A tryptophan sat at the end of a loop, beside a stretch of helical surface, in this binding site on holo-[acyl-carrier-protein] synthase from Streptomycetaceae. The binder was a minibinder of 66 residues. Every structure and verdict on binding here came from computation, not from experiment.

Target sequence: MTRPQPTAAGGGDGSGQGGSGGVGIRTGTDIVPTSRVNSLVRESGERFLETLLTAGEIEDCTTDRGISLDAVAARLAAKEAVFKTLHAPRSSLPWLSIEVRRTSGGWPEVELHGVARTLALEAGVAELSVSISHDGGFAIAVAVAAVRQ

Starting binder: SEEEEDKAIDKFLDILEKHGLVGEGYSGAGASEIREERRRYLKEALKENPPLRKFMEEFLEKLKQQ

Modelled complex:
């Protein structure tokens, strides 16, 4: 009784290569010191943050005691991390077009608008996820993109 | 005026650069090319975001008082 086994013998040429139906993975990371955000607010005013964060993001960063600069730093790191997954060599970070909202469950979710949405479509990004944390005066973000190849 | 808006935009971009908010990405572009993209983005955002436009107007007014 013999069971056939797959063999390593086969065409070693370029034939049979898969098409574009696969999904690749990209990552992006960034770290933002809260002191950088503090300096920005001290020198340019708290309302300057409206140029970097949507109204919803500011709401998500706001506590009973005012805006949390740690939460702000986390969103800035998240936007940078997401932008890195787009592989957009001739573009600048469109801060307001990459939105990181807190869900009712408490975790962050990414929503792309305007030019960021266009960049993601051009890059073949099918799905994005982000995770954030802050400790010791730093915020870190990791973004993961599923990319159609 | 357009000249006053351009001055406010440039001062705003200077603040971003001073605080390391440059959007690093994996760019092969030079600094001036990245700066021009930020100008285009900000000008477009001002057309579509009334709170941002109001902020920029107040920011310009502060610059005039110095």

## Mutant 1: positions 23 and 55

The starting binder had no reliable pose, so its contacts were unknown. With glutamate in place of its loop residue Gly23 and threonine in place of Phe55 in helix 3, it ranked lower. The pose remained uncertain, leaving no contacts to explain the result.

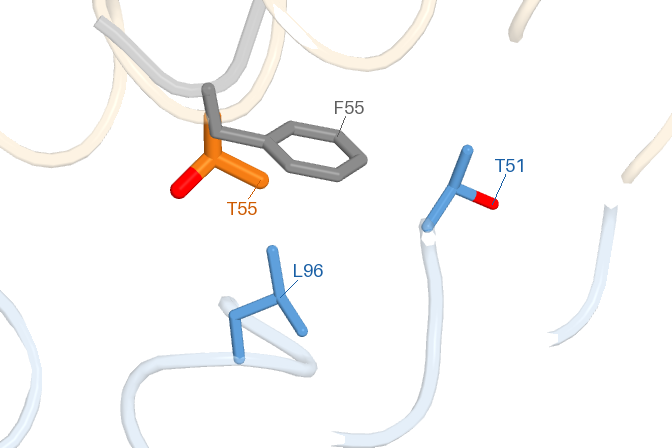
Threonine in place of binder Phe55 near target Thr51 and Leu96, with the old side chain overlaid in gray, the new one orange and target residues blue. Throughout, dashed lines are the polar contacts of just the one model drawn; some don't hold up in repeat predictions, and the text doesn't count them.

## Mutant 2: positions 19 and 23

The starting binder next received asparagine in place of His19 in helix 1 and tyrosine in place of Gly23. This pair also came out behind in the prediction, again without a dependable pose, and was dropped.

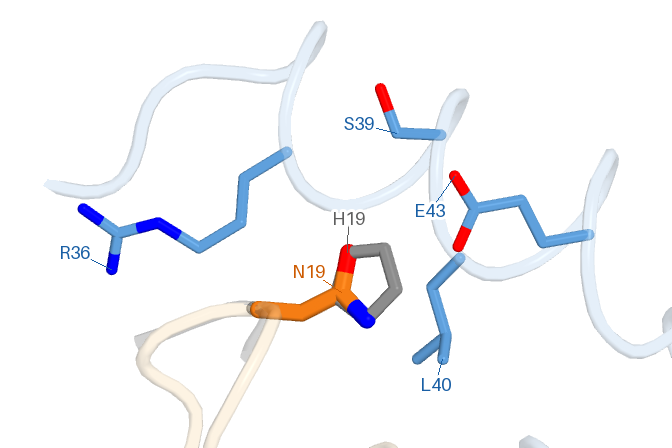
Asparagine in place of binder His19, with target Arg36, Ser39, Leu40 and Glu43.

## Mutant 3: positions 21 and 26

Two replacements went into the starting binder's loop: phenylalanine in place of Leu21 and proline in place of Tyr26. The mutant ranked higher and became the best design so far. In its well-defined pose, Phe21 nestled among target Arg36, Val37, Leu40, Leu52, Leu76 and Trp95, while Pro26 lay against target Pro89. The ring may have filled a largely hydrophobic pocket while proline stiffened the loop, but this comparison could not separate their effects.

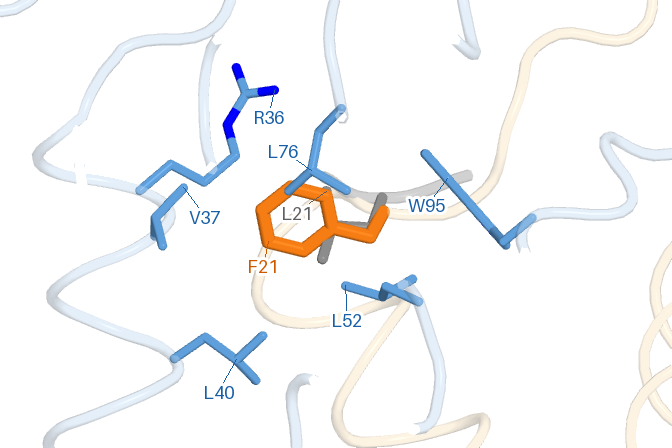
Phenylalanine in place of binder Leu21, with target Arg36, Val37, Leu40, Leu52, Leu76 and Trp95.

## Mutant 4: position 38

Glutamine went in place of Arg38, a helix 2 residue that had rested against target Ser92. The replacement was predicted to be helpful and was kept. Gln38 hydrogen-bonded to target Ser92 and the backbone of Leu93, although binder Tyr41 stopped packing against Ser92. A shorter, neutral amide probably suited the polar groups of this target loop better.

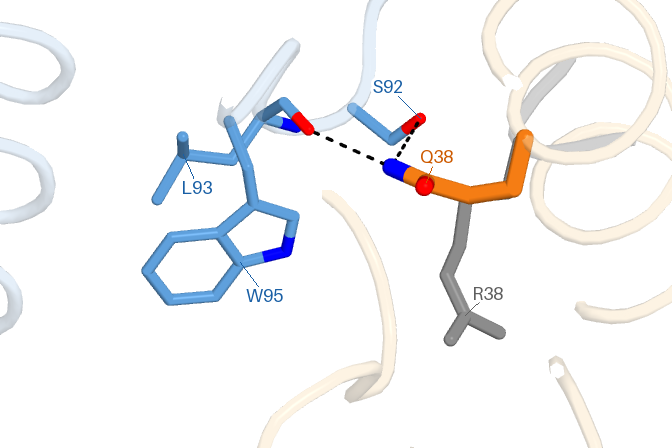
Glutamine in place of binder Arg38, with target Ser92, Leu93 and Trp95.

## Mutant 5: position 21

This mutant had leucine in place of Phe21, whose ring occupied the pocket around target Leu40, Leu52 and Trp95. It was a far poorer predicted binder and could not be placed reliably. At this stage, the pose apparently depended on the larger side chain.

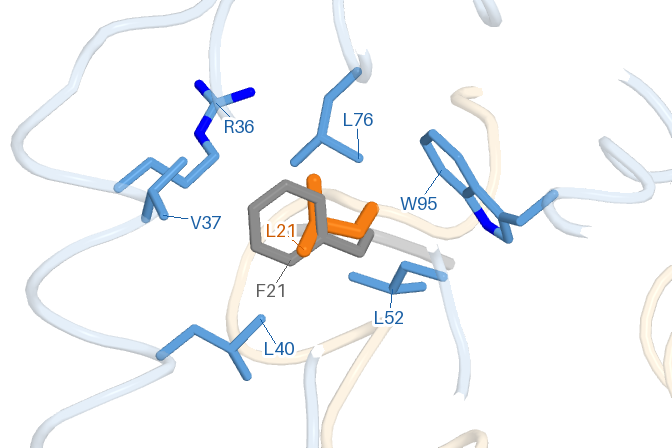
Leucine in place of binder Phe21, with target Arg36, Leu40, Leu52 and Trp95.

## Mutant 6: positions 19 and 29

Lysine in place of His19 was paired with glutamate in place of the loop residue Ala29. His19 had touched target Ser39 and Leu40 and hydrogen-bonded to Glu43, whereas Ala29 only grazed target Pro89 and Arg90. The mutant ranked far lower, with no trustworthy pose. Losing the histidine's fit was a plausible cause, though either replacement could have been responsible.

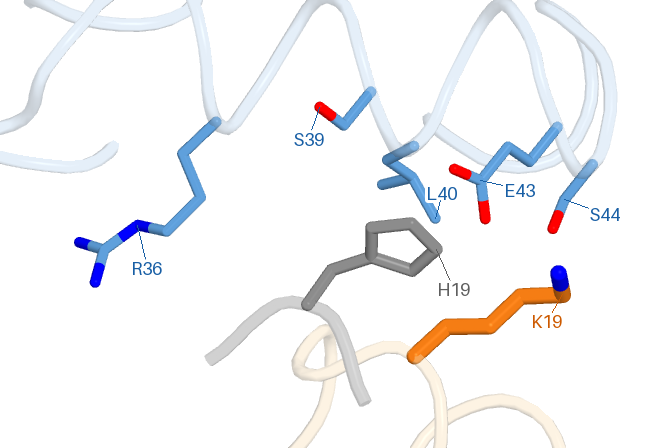
Lysine in place of binder His19, overlaid on the earlier pose, with target Ser39, Leu40 and Glu43.

## Mutant 7: position 12

In helix 1, methionine went in place of Phe12, which had leaned on target Phe48 and Thr51. This was expected to hurt badly, and the pose became uncertain. A flexible chain may have supported that patch less well than the ring.

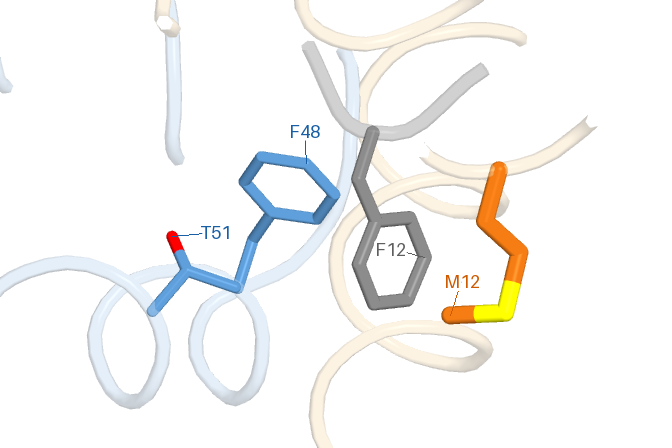
Methionine in place of binder Phe12, overlaid on the earlier pose, with target Phe48 and Thr51.

## Mutant 8: positions 34 and 41

Helix 2 received aspartate in place of Ile34 and alanine in place of Tyr41. Ile34 had brushed target Ser92, while Tyr41 hydrogen-bonded to that serine's backbone and lay against target Leu93, Pro94 and Val115. The pair came out far behind in the prediction.

Asp34 made no lasting contact, and Ala41 hardly reached Ser92. The binder shifted: its Ala31 and Ser32 gained contacts, but its Leu16 left target Phe48, and its Glu37 and Gln38 lost hydrogen bonds to target Ser92. Removing the tyrosine may have unseated the helix, although the aspartate could have contributed.

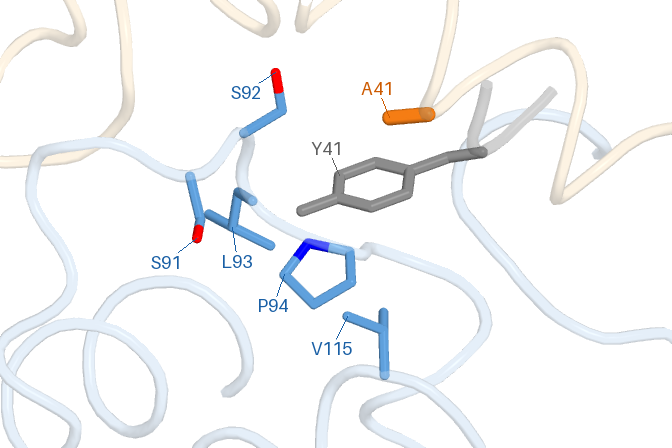
Alanine in place of binder Tyr41, with target Ser92, Leu93, Pro94 and Val115.

## Mutant 9: position 16

Phenylalanine was put in place of Leu16, which touched target Phe48 and Leu52 from helix 1. The mutant ranked lower. Phe16 kept both partners and added target Thr51, and binder Lys18 settled against target Glu43. However, binder Phe21 lost target Leu52, and the backbone of binder Pro51 lost a hydrogen bond to target Arg47. The extra bulk perhaps displaced its neighbours.

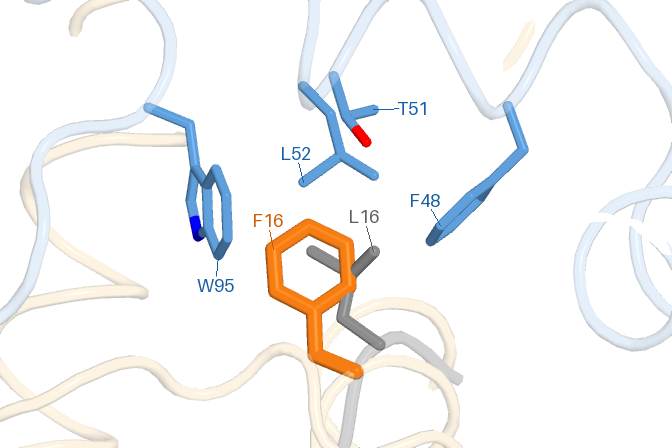
Phenylalanine in place of binder Leu16, with target Phe48, Thr51, Leu52 and Trp95.

## Mutant 10: position 15

Leucine went in place of Ile15, another helix 1 residue in contact with target Phe48. The replacement was predicted to be very harmful. Leu15 still met Phe48 and also reached target Glu43, and binder Leu52 gained target Thr51, while binder Phe21 lost target Leu52. These modest changes did not explain so large a drop.

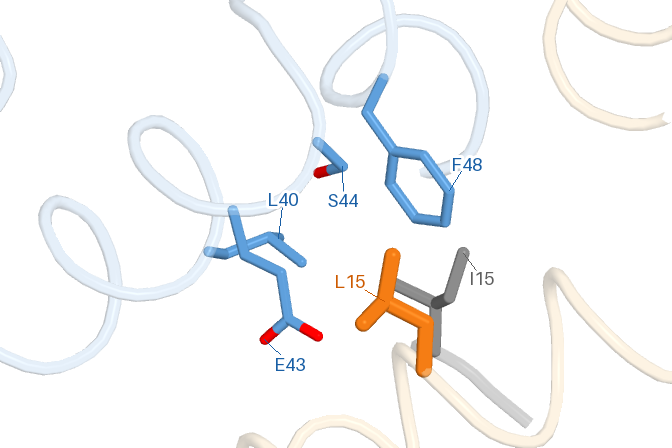
Leucine in place of binder Ile15, with target Leu40, Glu43, Ser44 and Phe48.

## Mutant 11: positions 18 and 28

This mutant combined glutamine in place of Lys18 in helix 1 with tryptophan in place of Gly28 in the loop. Lys18 had formed a salt bridge with target Glu43, and the Gly28 backbone a hydrogen bond with target Arg90. The result was a much poorer predicted binder. Gln18 only skimmed Glu43, and Trp28 scarcely met target Pro89. The missing charge, the loss of glycine's backbone freedom, or both may have mattered.

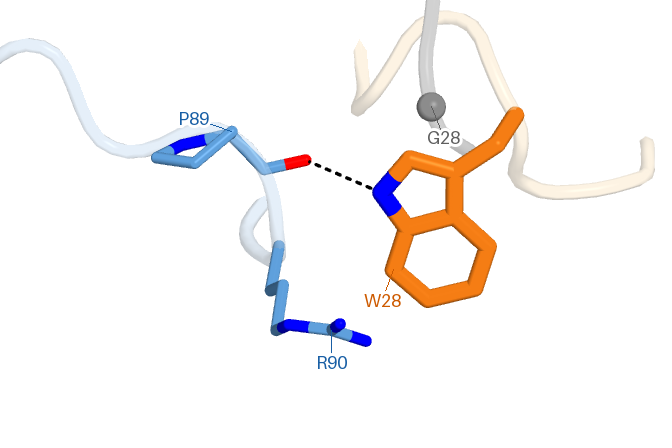
Tryptophan in place of binder Gly28, with target Pro89 and Arg90.

## Mutant 12: positions 12 and 21

Mutant 4, still the best design so far, received leucine in place of both Phe12 and Phe21. The first ring had touched target Phe48 and Thr51, and the second had filled the pocket beside target Trp95. The pair came out ahead in the prediction and was carried forward.

Leu12 touched target Phe48, and Leu21 target Arg36. Helix 3 gained contacts, with binder Leu52 and Phe55 against target Thr51 and binder Glu58 in a salt bridge with target Arg47. Only Leu12 distinguished this design from mutant 5, so the effect of Leu21 depended on position 12. The two smaller side chains may together have let helix 3 settle closer.

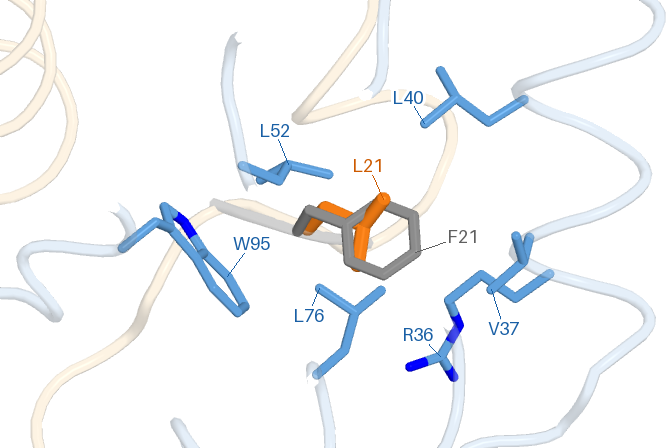
Leucine in place of binder Phe21, with target Arg36, Val37, Leu40, Leu52, Leu76 and Trp95.

## Mutant 13: position 58

Tryptophan went in place of Glu58, the helix 3 partner in the salt bridge with target Arg47. The mutant ranked higher and became the best design so far. Trp58 lay against target Arg47 and Phe48. Binder Leu16 exchanged target Phe48 for Leu40, and binder His19 gained a hydrogen bond to that leucine's backbone. A broad ring covering both arginine and phenylalanine probably offered more than the charge pair had.

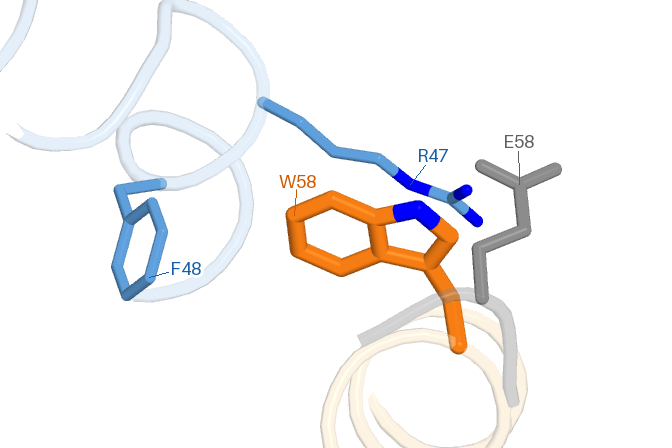
Tryptophan in place of binder Glu58, with target Arg47 and Phe48.

## Mutant 14: position 19

Tyrosine was tried in place of His19, which touched target Glu43 and hydrogen-bonded to target Ser39 and the Leu40 backbone. The prediction put this mutant far behind, without a reliable pose. The longer ring probably could not reproduce histidine's bonding geometry. Asparagine and lysine had also fared poorly here, though each came with a second replacement.

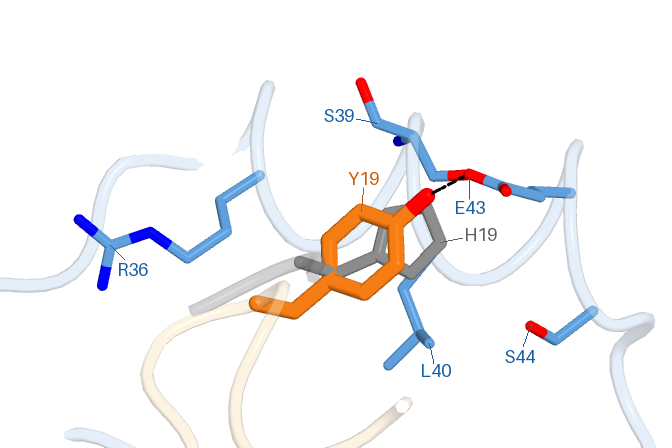
Tyrosine in place of binder His19, with target Ser39, Leu40 and Glu43.

## Mutant 15: positions 27 and 55

Threonine in place of Ser27 accompanied arginine in place of Phe55. In the loop, Ser27 had rested on target Pro89, their backbones joined by a hydrogen bond, while Phe55 covered target Arg47, Phe48 and Thr51. Together the replacements were expected to hurt greatly, and no clear pose remained. Arginine may have been repelled by Arg47, or branched threonine may have strained the loop, but neither was tested alone.

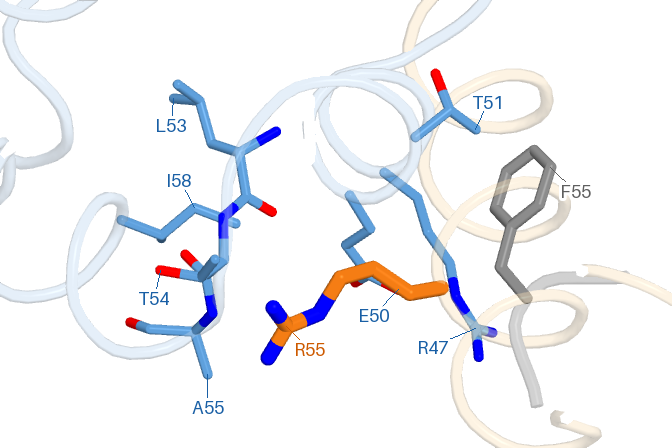
Arginine in place of binder Phe55, overlaid on the earlier pose, with target Arg47, Glu50 and Thr51.

## Mutant 16: position 41

Leucine went in place of Tyr41, which by then lay on target Pro94 and hydrogen-bonded to the backbone of target Trp95 and Leu96. The mutant ranked far lower, and its placement was uncertain. Like alanine earlier, leucine lacked the ring and hydroxyl that this stretch of the target seemed to favor.

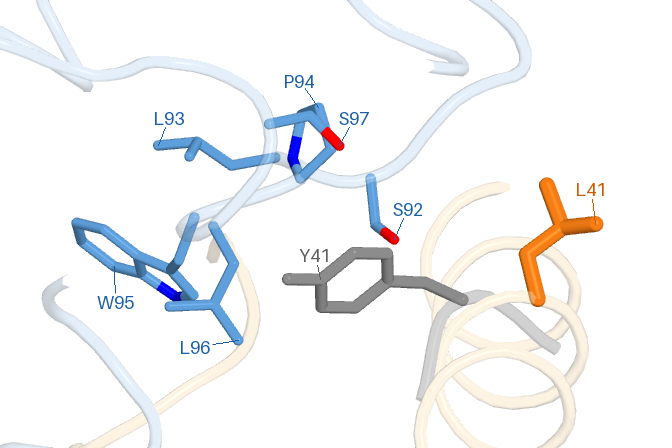
Leucine in place of binder Tyr41, overlaid on the earlier pose, with target Pro94, Trp95 and Leu96.

## What the predictions favored

Mutant 13 was the best overall, a far better predicted binder than the start, with a confidently modelled interface. It carried Leu12, Pro26, Gln38 and Trp58, and position 21 had returned to leucine.

Final binder: SEEEEDKAIDKLLDILEKHGLVGEGPSGAGASEIREEQRRYLKEALKENPPLRKFMEWFLEKLKQQ

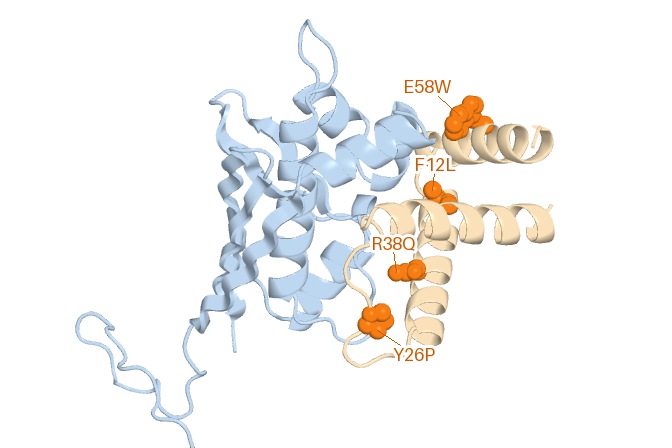
The final complex, with the target pale blue, the binder pale orange and side chains that differ from the start as orange spheres.

The predictions favored hydrophobic cover over target Phe48 and its neighbours Arg47 and Thr51, supplied by binder Leu12, Ile15, Leu52, Phe55, Trp58 and Phe59. Binder Leu16 and Leu21 extended that cover to target Leu40 and Leu52. At the polar edge, the preferred design had a hydrogen-bonding histidine at 19 and a lysine at 18 opposite target Glu43.

From Pro89 to Leu96, the target offered hydrogen bonds to the backbone of binder Val22, Glu24 and Ser27 and to binder Tyr41, with binder Pro26 packed alongside. Gln38 was predicted to help when introduced, though it was not among the final contacts.

Replacements to avoid, by these predictions, were methionine at 12, leucine at 15 or 41, phenylalanine at 16 and tyrosine at 19. Polar residues at 55 were also suspect, though tested only in pairs. Positions 12 and 21 were best chosen together, since leucine at 21 was favored with leucine at 12 and strongly disfavored with phenylalanine there.